The target is an Mce-related (cell entry) family protein from Streptomycetaceae.

Target sequence: MNANPFNLRVIEEFRANGGAVGGEFAGTPLLLLTTRGARSGELRTTPLVYLPDADGRPHVFALNGGAPVAPAWYHNLRAHPESLRVELGGDAFPARAVEVTDPAEYEELWRRQTAAEPKFAAFRERAGRAIPVVRLERRG

Starting nanobody, numbered sequentially along the chain: QLQLVESGGGLVQAGGSMRLSCAASGTIYNYVIGWHRQAPGKQRELVAKIVQDYTEYDDSVKGRFTISRDNTKNTVYLQMNSLKVEDTAVYYCAAKYVGRSKLDYWGQGTQVTVSS

This is the structural model for those sequences.
Amino acid sequence: MNANPFNLRVIEEFRANGGAVGGEFAGTPLLLLTTRGARSGELRTTPLVYLPDADGRPHVFALNGGAPVAPAWYHNLRAHPESLRVELGGDAFPARAVEVTDPAEYEELWRRQTAAEPKFAAFRERAGRAIPVVRLERRG
Amino acid sequence: QLQLVESGGGLVQAGGSMRLSCAASGTIYNYVIGWHRQAPGKQRELVAKIVQDYTEYDDSVKGRFTISRDNTKNTVYLQMNSLKVEDTAVYYCAAKYVGRSKLDYWGQGTQVTVSS
């Protein structure tokens, strides 16, 4: 995915429309994750597909479109876990990240995400690495 | 502000079936929506919930009740089969937007009475 100009247009549309983004994302659950750069310290905002659990807590997959390396936002999240913010719908909140480590929970989230977005299975296979699954919980 | 209106309750014989509806005033896809019930003298309890296409059920109703939704009608349903007298309660629809901690929206409730 071309990150800079494409992401800026998605972020603008997201914020203007209470979290709704059209085109290839029509009907796709999106959130905005703001992280602090691991090396730069600068804030970076990334639109991500999310999967809610039964309690409505969003999960994001560090998939990077099937690339063999993790996305920058995952590295940033690990370097500066105290600096996370989430925008979801019209709401914005500080968040904490909980990496899903229980094997049964991890595979169930993958099953559900693949059922909702079948392309995730191909991306997972292409990536050739363990893909972190991160739950983003409202802090405060 | 989301408004929820339940319908479909009434009197039914044990072993029978009934379908409840929860009509929402707006789009529901990004809400966690649940059915709760309160029997006389008891605390309100979760029966079933749905978020997007994911469903969960209380153990007491598994295999007998099915929660579903129709996004074009902004409506959530509870299909109740093999009803028992212990299912007698006021049934409430409740919702929260994903990422929220509390159920912010509640309907007024619909009575379900199961006779032996």

All structures and effects described here come from computation and interface scoring, not from experiment.

## Position 100

What does tryptophan in place of Arg100 do, given that this CDR3 arginine sits near a like charge, the target's Arg138? Predicted affinity falls sharply, and the starting sequence remains the working design. The variant has no reliable binding pose, so perhaps a bulky aromatic ring fits poorly here.

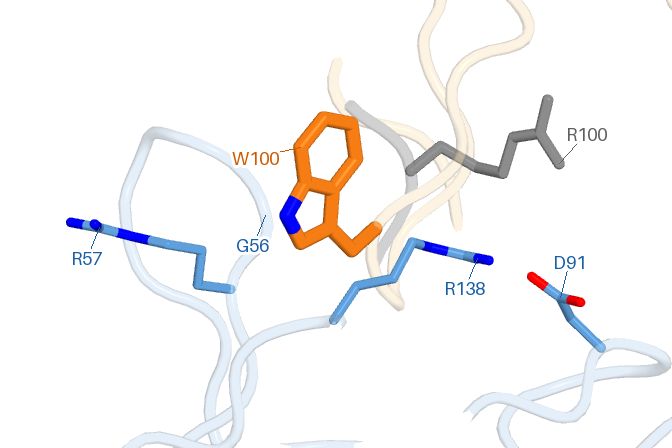
Tryptophan (orange) in place of Arg100 (gray), overlaid on the earlier pose, with target residues including Asp91 and Arg138 in blue. Here and below, any dashes link polar atoms that lie close in one sampled model; the description keeps to bonds found in a majority of the models.

## Position 52

In CDR2, Gln52 rests against the target's Pro52; does histidine in its place matter? The rank hardly moves, and glutamine stays. Histidine also reaches the target's Pro29 and Tyr50, apparently to little benefit.

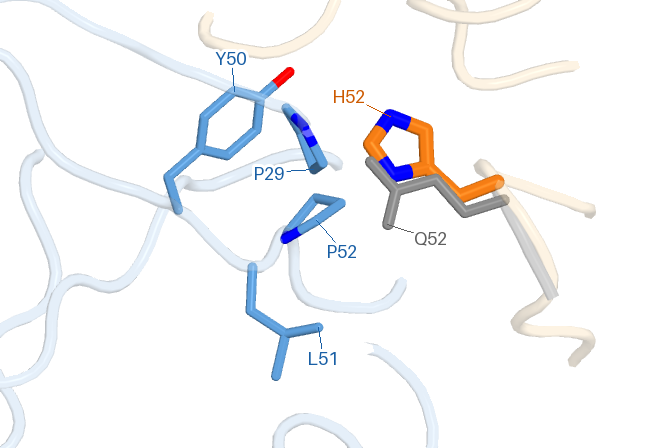
Histidine in place of Gln52, with target Pro29, Tyr50 and Pro52.

## Position 97

What about leucine in place of Tyr97, which lies against the target's Leu88 and Gly89? This variant ranks higher and becomes the working design. Leucine keeps both contacts and adds the target's Asp91. In CDR1, Tyr29 now meets the target's Gly27 and Pro29, and Asn30 its Leu88, while CDR2 loses some packing. The smaller side chain may let the binder settle differently.

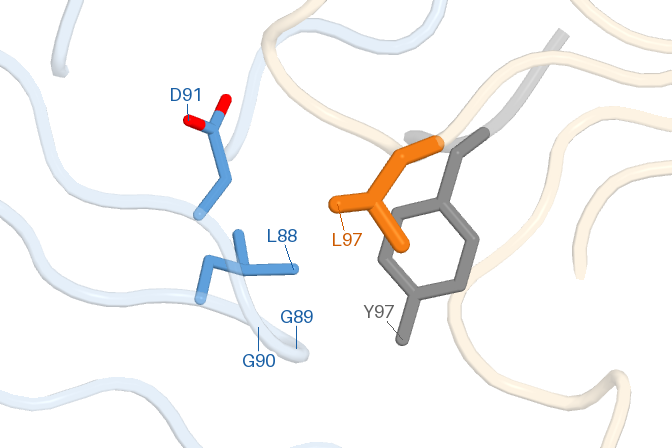
Leucine in place of Tyr97, with target Leu88, Gly89 and Asp91.

## Positions 30 and 54

The binder's Asn30 hydrogen-bonds to target Tyr50 and touches Leu88, while its Tyr54 leans on target Ala54. How do isoleucine in place of Asn30 and tryptophan in place of Tyr54 fare? The pair is far inferior by the score and is dropped. Tryptophan touches the target's Ala54 and Arg112, but isoleucine only grazes the surface, and binder Asp53 loses its salt bridge to Arg112. Either lost polar contact could contribute.

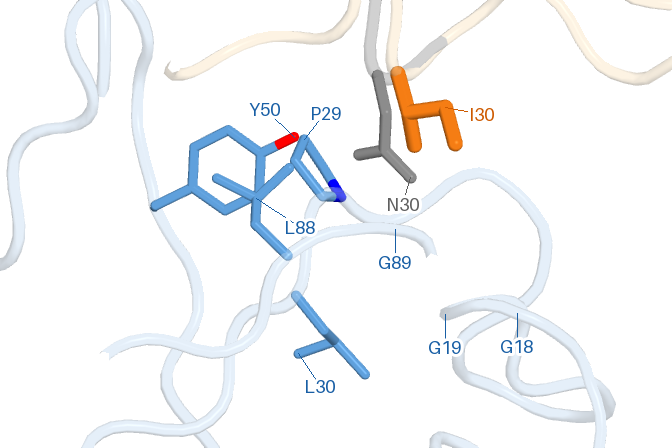
Isoleucine in place of Asn30, with target Tyr50, Leu88 and Gly89.

## Positions 97 and 98

In CDR3, Leu97 touches the target's Leu88, Gly89 and Asp91, and Val98 nestles among its Tyr50, Pro52, Pro58 and Leu88. What follows from phenylalanine in place of Leu97 and alanine in place of Val98? The variant is expected to be a much weaker binder, so neither is kept. No dependable pose emerges. The ring may crowd its site, or alanine may underfill the hydrophobic patch.

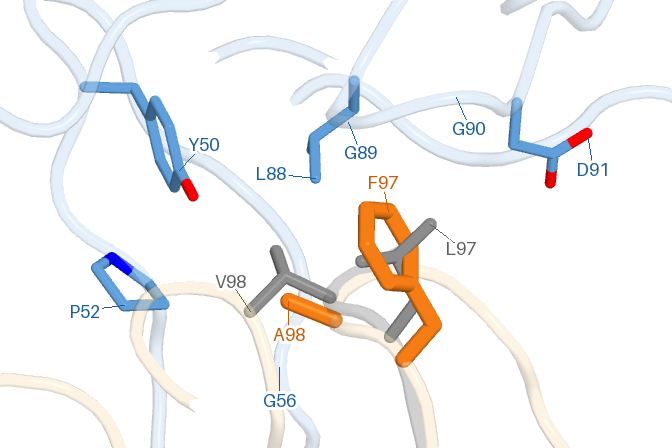
Phenylalanine in place of Leu97 and alanine in place of Val98, with target Tyr50, Pro52 and Leu88.

## Position 54

Can threonine serve in place of Tyr54, which contacts the target's Ala54? It ranks far lower, and tyrosine stays. The complex cannot be modelled with confidence; possibly threonine is too short to cover this surface.

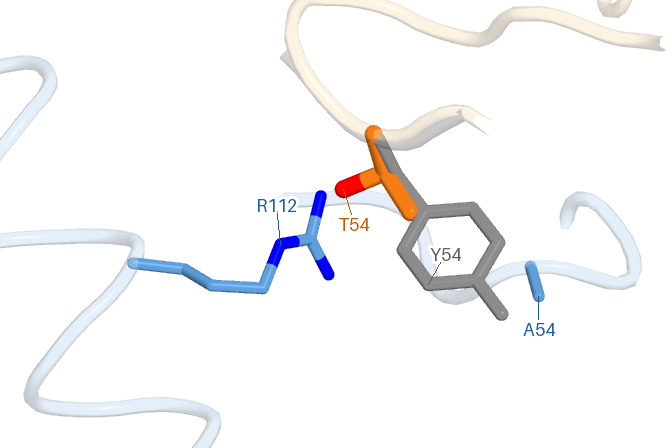
Threonine in place of Tyr54, overlaid on the earlier pose, with target Ala54 and Arg112.

## Position 52 again

How does methionine do in place of Gln52, which now touches the target's Pro29 and Pro52? Predicted affinity falls steeply, and the substitution is discarded. Methionine meets the target's Pro29, Tyr50 and Pro52, just as the tolerated histidine does, so the contacts do not explain the fall.

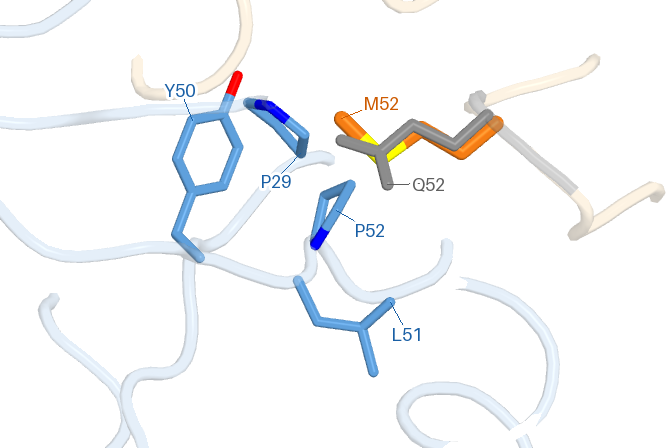
Methionine in place of Gln52, with target Pro29, Tyr50 and Pro52.

## Position 98

What happens with proline in place of Val98, amid the target's Tyr50, Pro52, Pro58 and Leu88? The variant ranks far below the working design, which keeps valine. No convincing pose is found. Proline restricts the backbone and lacks an amide hydrogen, so it may distort CDR3.

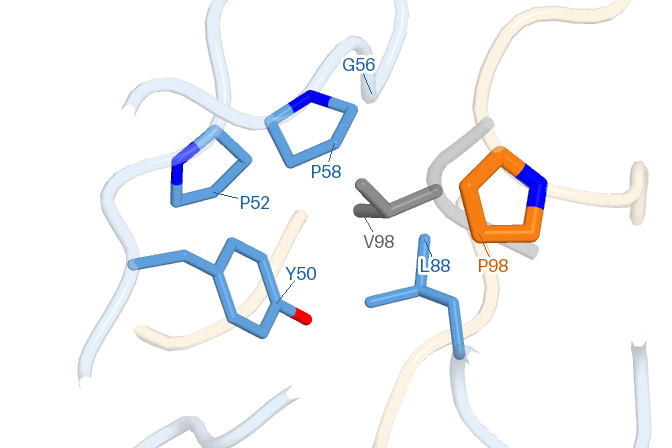
Proline in place of Val98, with target Tyr50, Pro52, Pro58 and Leu88.

## Positions 33 and 52

The binder's Ile33 has no steady target contact, while its Gln52 touches target Pro29 and Pro52. What comes of valine in place of Ile33 with histidine in place of Gln52? Predicted affinity is essentially unchanged, and neither is adopted. Valine also lacks a lasting contact, and histidine keeps both prolines while adding the target's Leu51, so the interface probably changes little.

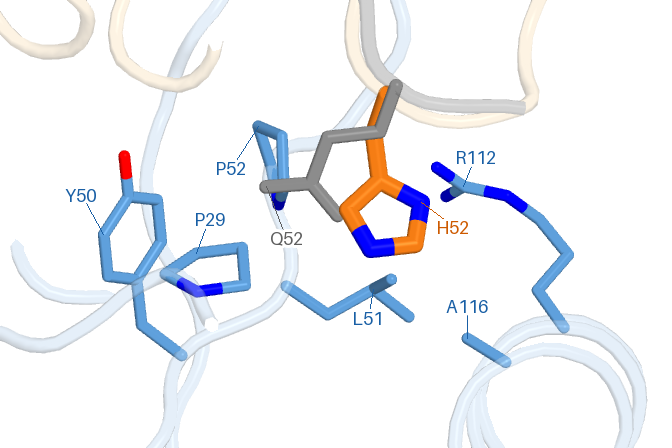
Histidine in place of Gln52, with target Pro29, Leu51 and Pro52.

## Positions 30 and 54 again

What if proline stands in place of Asn30, the partner of target Tyr50 and Leu88, and tryptophan in place of Tyr54, beside target Ala54? The pair ranks lower and is set aside. Proline only brushes Tyr50 and Leu88, tryptophan adds the target's Arg112, and binder Asp53 again loses its salt bridge. Proline appears less costly than isoleucine, but neither can supply asparagine's side-chain hydrogen bond.

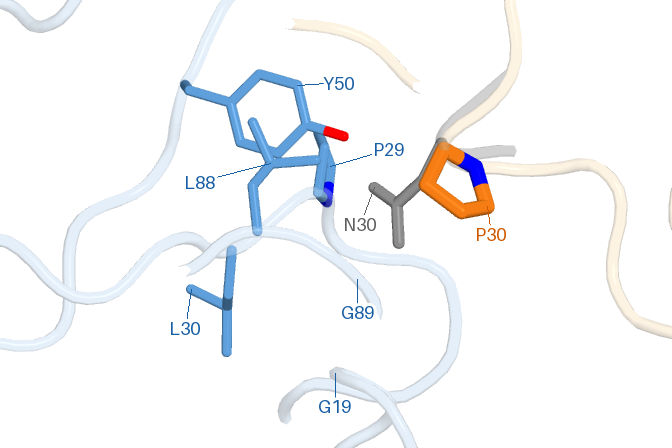
Proline in place of Asn30, with target Tyr50 and Leu88.

## Positions 32 and 99

The binder's Val32 skims target Gly56, and its Gly99 forms a backbone-to-backbone hydrogen bond with that residue. Is there room for glutamate in place of Val32 and arginine in place of Gly99? A far weaker binder is expected, and both are rejected. The pose becomes uncertain. Large charged side chains may obstruct the close backbone approach, though their effects cannot be separated.

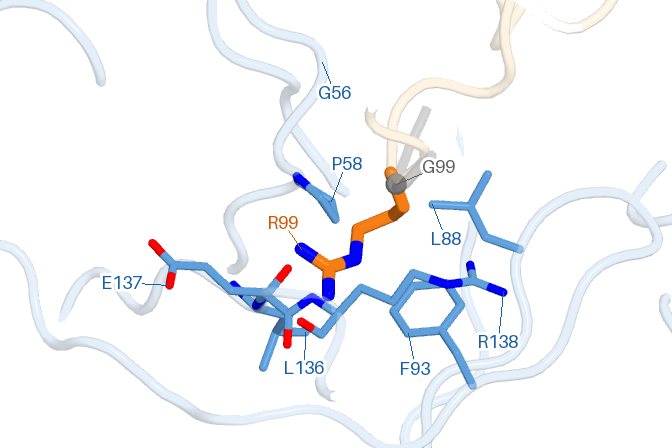
Arginine in place of Gly99, overlaid on the earlier pose, with target Gly56, Pro58 and Arg138.

## Position 100 again

The binder's Arg100 now forms a salt bridge with target Asp91, while still near target Arg138. What does glutamate in its place do? Predicted affinity falls, so arginine remains. Glutamate touches the target's Arg57 and hydrogen-bonds with Arg138, which may not repay the lost salt bridge.

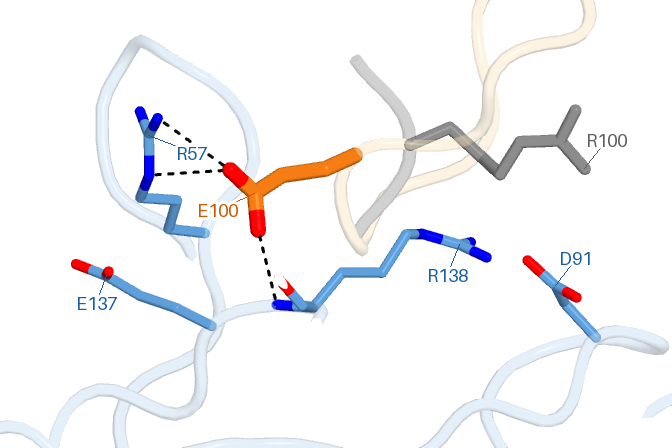
Glutamate in place of Arg100, with target Arg57, Asp91 and Arg138.

## Position 29

How does leucine fare in place of Tyr29, which lies along the target's Gly27, Thr28 and Pro29? It is superior by the score and joins the working design. Leucine touches only Gly27 and Pro29. A compact aliphatic group may suit this loop, though the contacts alone do not explain the gain.

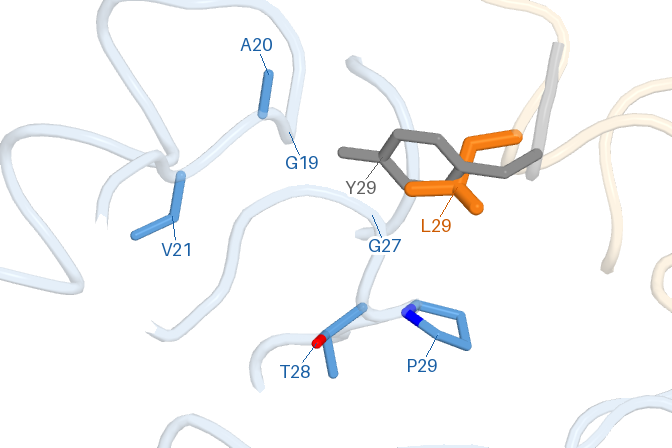
Leucine in place of Tyr29, with target Gly27, Thr28 and Pro29.

## Position 53

What is the effect of glycine in place of Asp53, which forms a salt bridge with the target's Arg112? The two designs rank about equally, and aspartate is retained. Glycine makes no steady contact, suggesting that this bridge contributes little.

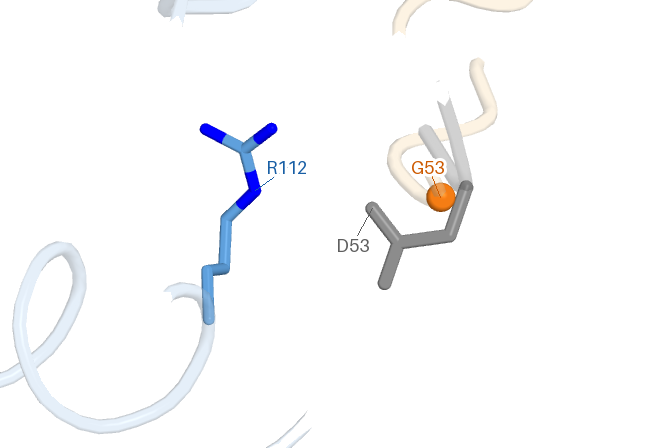
Glycine in place of Asp53, with target Arg112.

## Positions 55 and 101

Do alanine in place of Thr55 and arginine in place of Ser101 matter, when neither old residue steadily touches the target? Predicted affinity rises, and both enter the working design. Arginine lies against the target's Arg138 and hydrogen-bonds to the backbone there and at Gly140. Alanine has no lasting contact, while binder Glu56 regains target Ala54. Arginine's reach is a plausible reason, but neither substitution is tested alone.

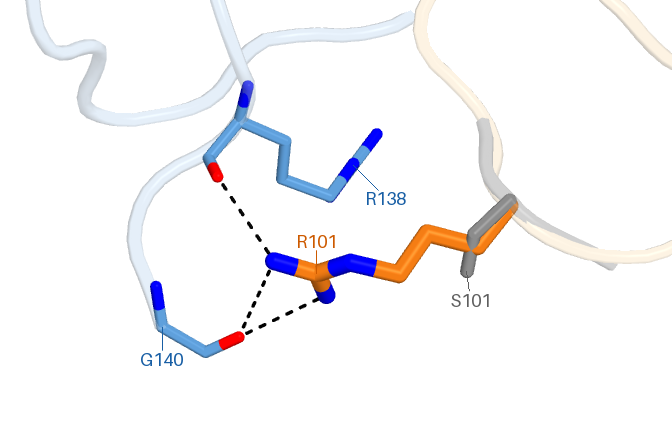
Arginine in place of Ser101, with target Arg138 and Gly140.

## Positions 30 and 56

What about glutamine in place of Asn30, which engages target Tyr50 and Leu88, with methionine in place of Glu56, which touches target Ala54? The variant ranks far lower and is not kept. Both new residues preserve those contacts, including the hydrogen bond to Tyr50, while binder Leu97 trades target Asp91 for Leu88. These small shifts leave so large a loss unexplained.

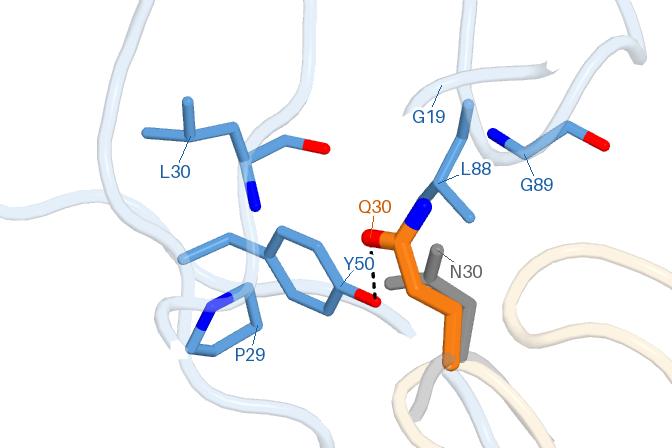
Glutamine in place of Asn30, with target Tyr50 and Leu88.

## Positions 29 and 52

The binder's Leu29 touches target Gly27 and Pro29, and its Gln52 touches target Pro52. How do tyrosine in place of Leu29 and histidine in place of Gln52 compare? The pair is inferior by the score, so the working design stands. Tyrosine adds the target's Thr28 and a hydrogen bond to the Gly27 backbone; histidine adds the target's Pro29 and a hydrogen bond to its Tyr50. The earlier single substitutions point to tyrosine as the likelier cost.

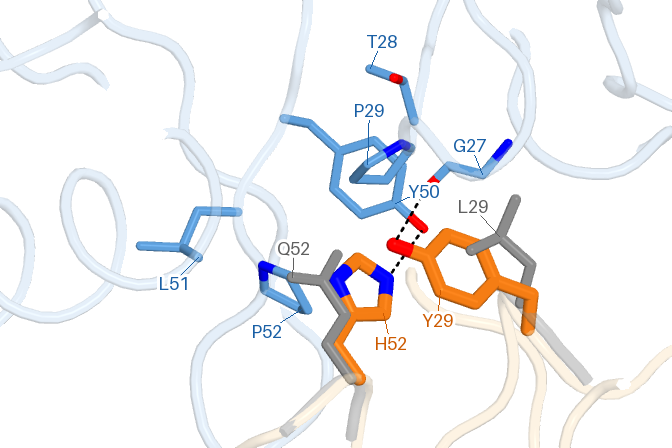
Tyrosine in place of Leu29 and histidine in place of Gln52, with target Gly27, Pro29, Tyr50 and Pro52.

## What the predictions favor

The best design overall carries Leu29, Ala55, Leu97 and Arg101, has a confidently predicted interface and ranks far above the start.

Its sequence: QLQLVESGGGLVQAGGSMRLSCAASGTILNYVIGWHRQAPGKQRELVAKIVQDYAEYDDSVKGRFTISRDNTKNTVYLQMNSLKVEDTAVYYCAAKLVGRRKLDYWGQGTQVTVSS

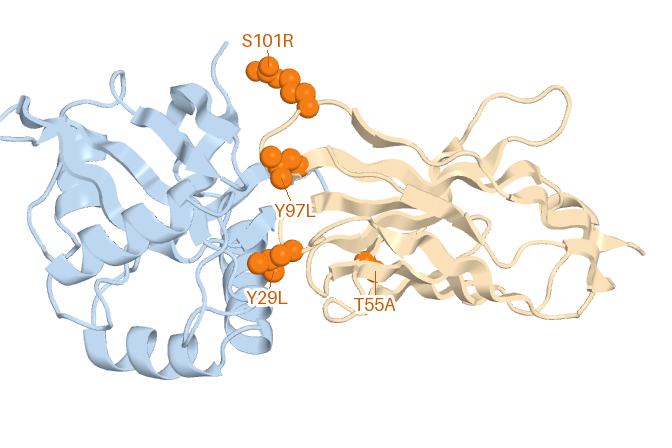
The whole final complex, with the target pale blue, the binder pale orange and side chains that differ from the start as orange spheres.

The predictions favor a CDR3 that fits closely: leucine rather than tyrosine at 97, valine at 98 on the hydrophobic patch around target Tyr50 and Leu88, and probably glycine at 99 against the target's Gly56 backbone. They also favor arginine at 100, paired with target Asp91, and arginine at 101, tested only with Ala55, reaching the target's C-terminal backbone.

Elsewhere in the binder, they favor leucine at 29, a small hydrogen-bonding asparagine at 30 (varied only in pairs), glutamine or histidine at 52, and tyrosine at 54. The binder's Lys49 and Lys96 engage target Ala54 and Asp55 but are untested, while its Asp53 appears dispensable.

The predictions argue against methionine at 52, threonine at 54, proline at 98, and tryptophan or glutamate at 100. Extra contacts alone are a poor guide, since several variants gain them without ranking higher.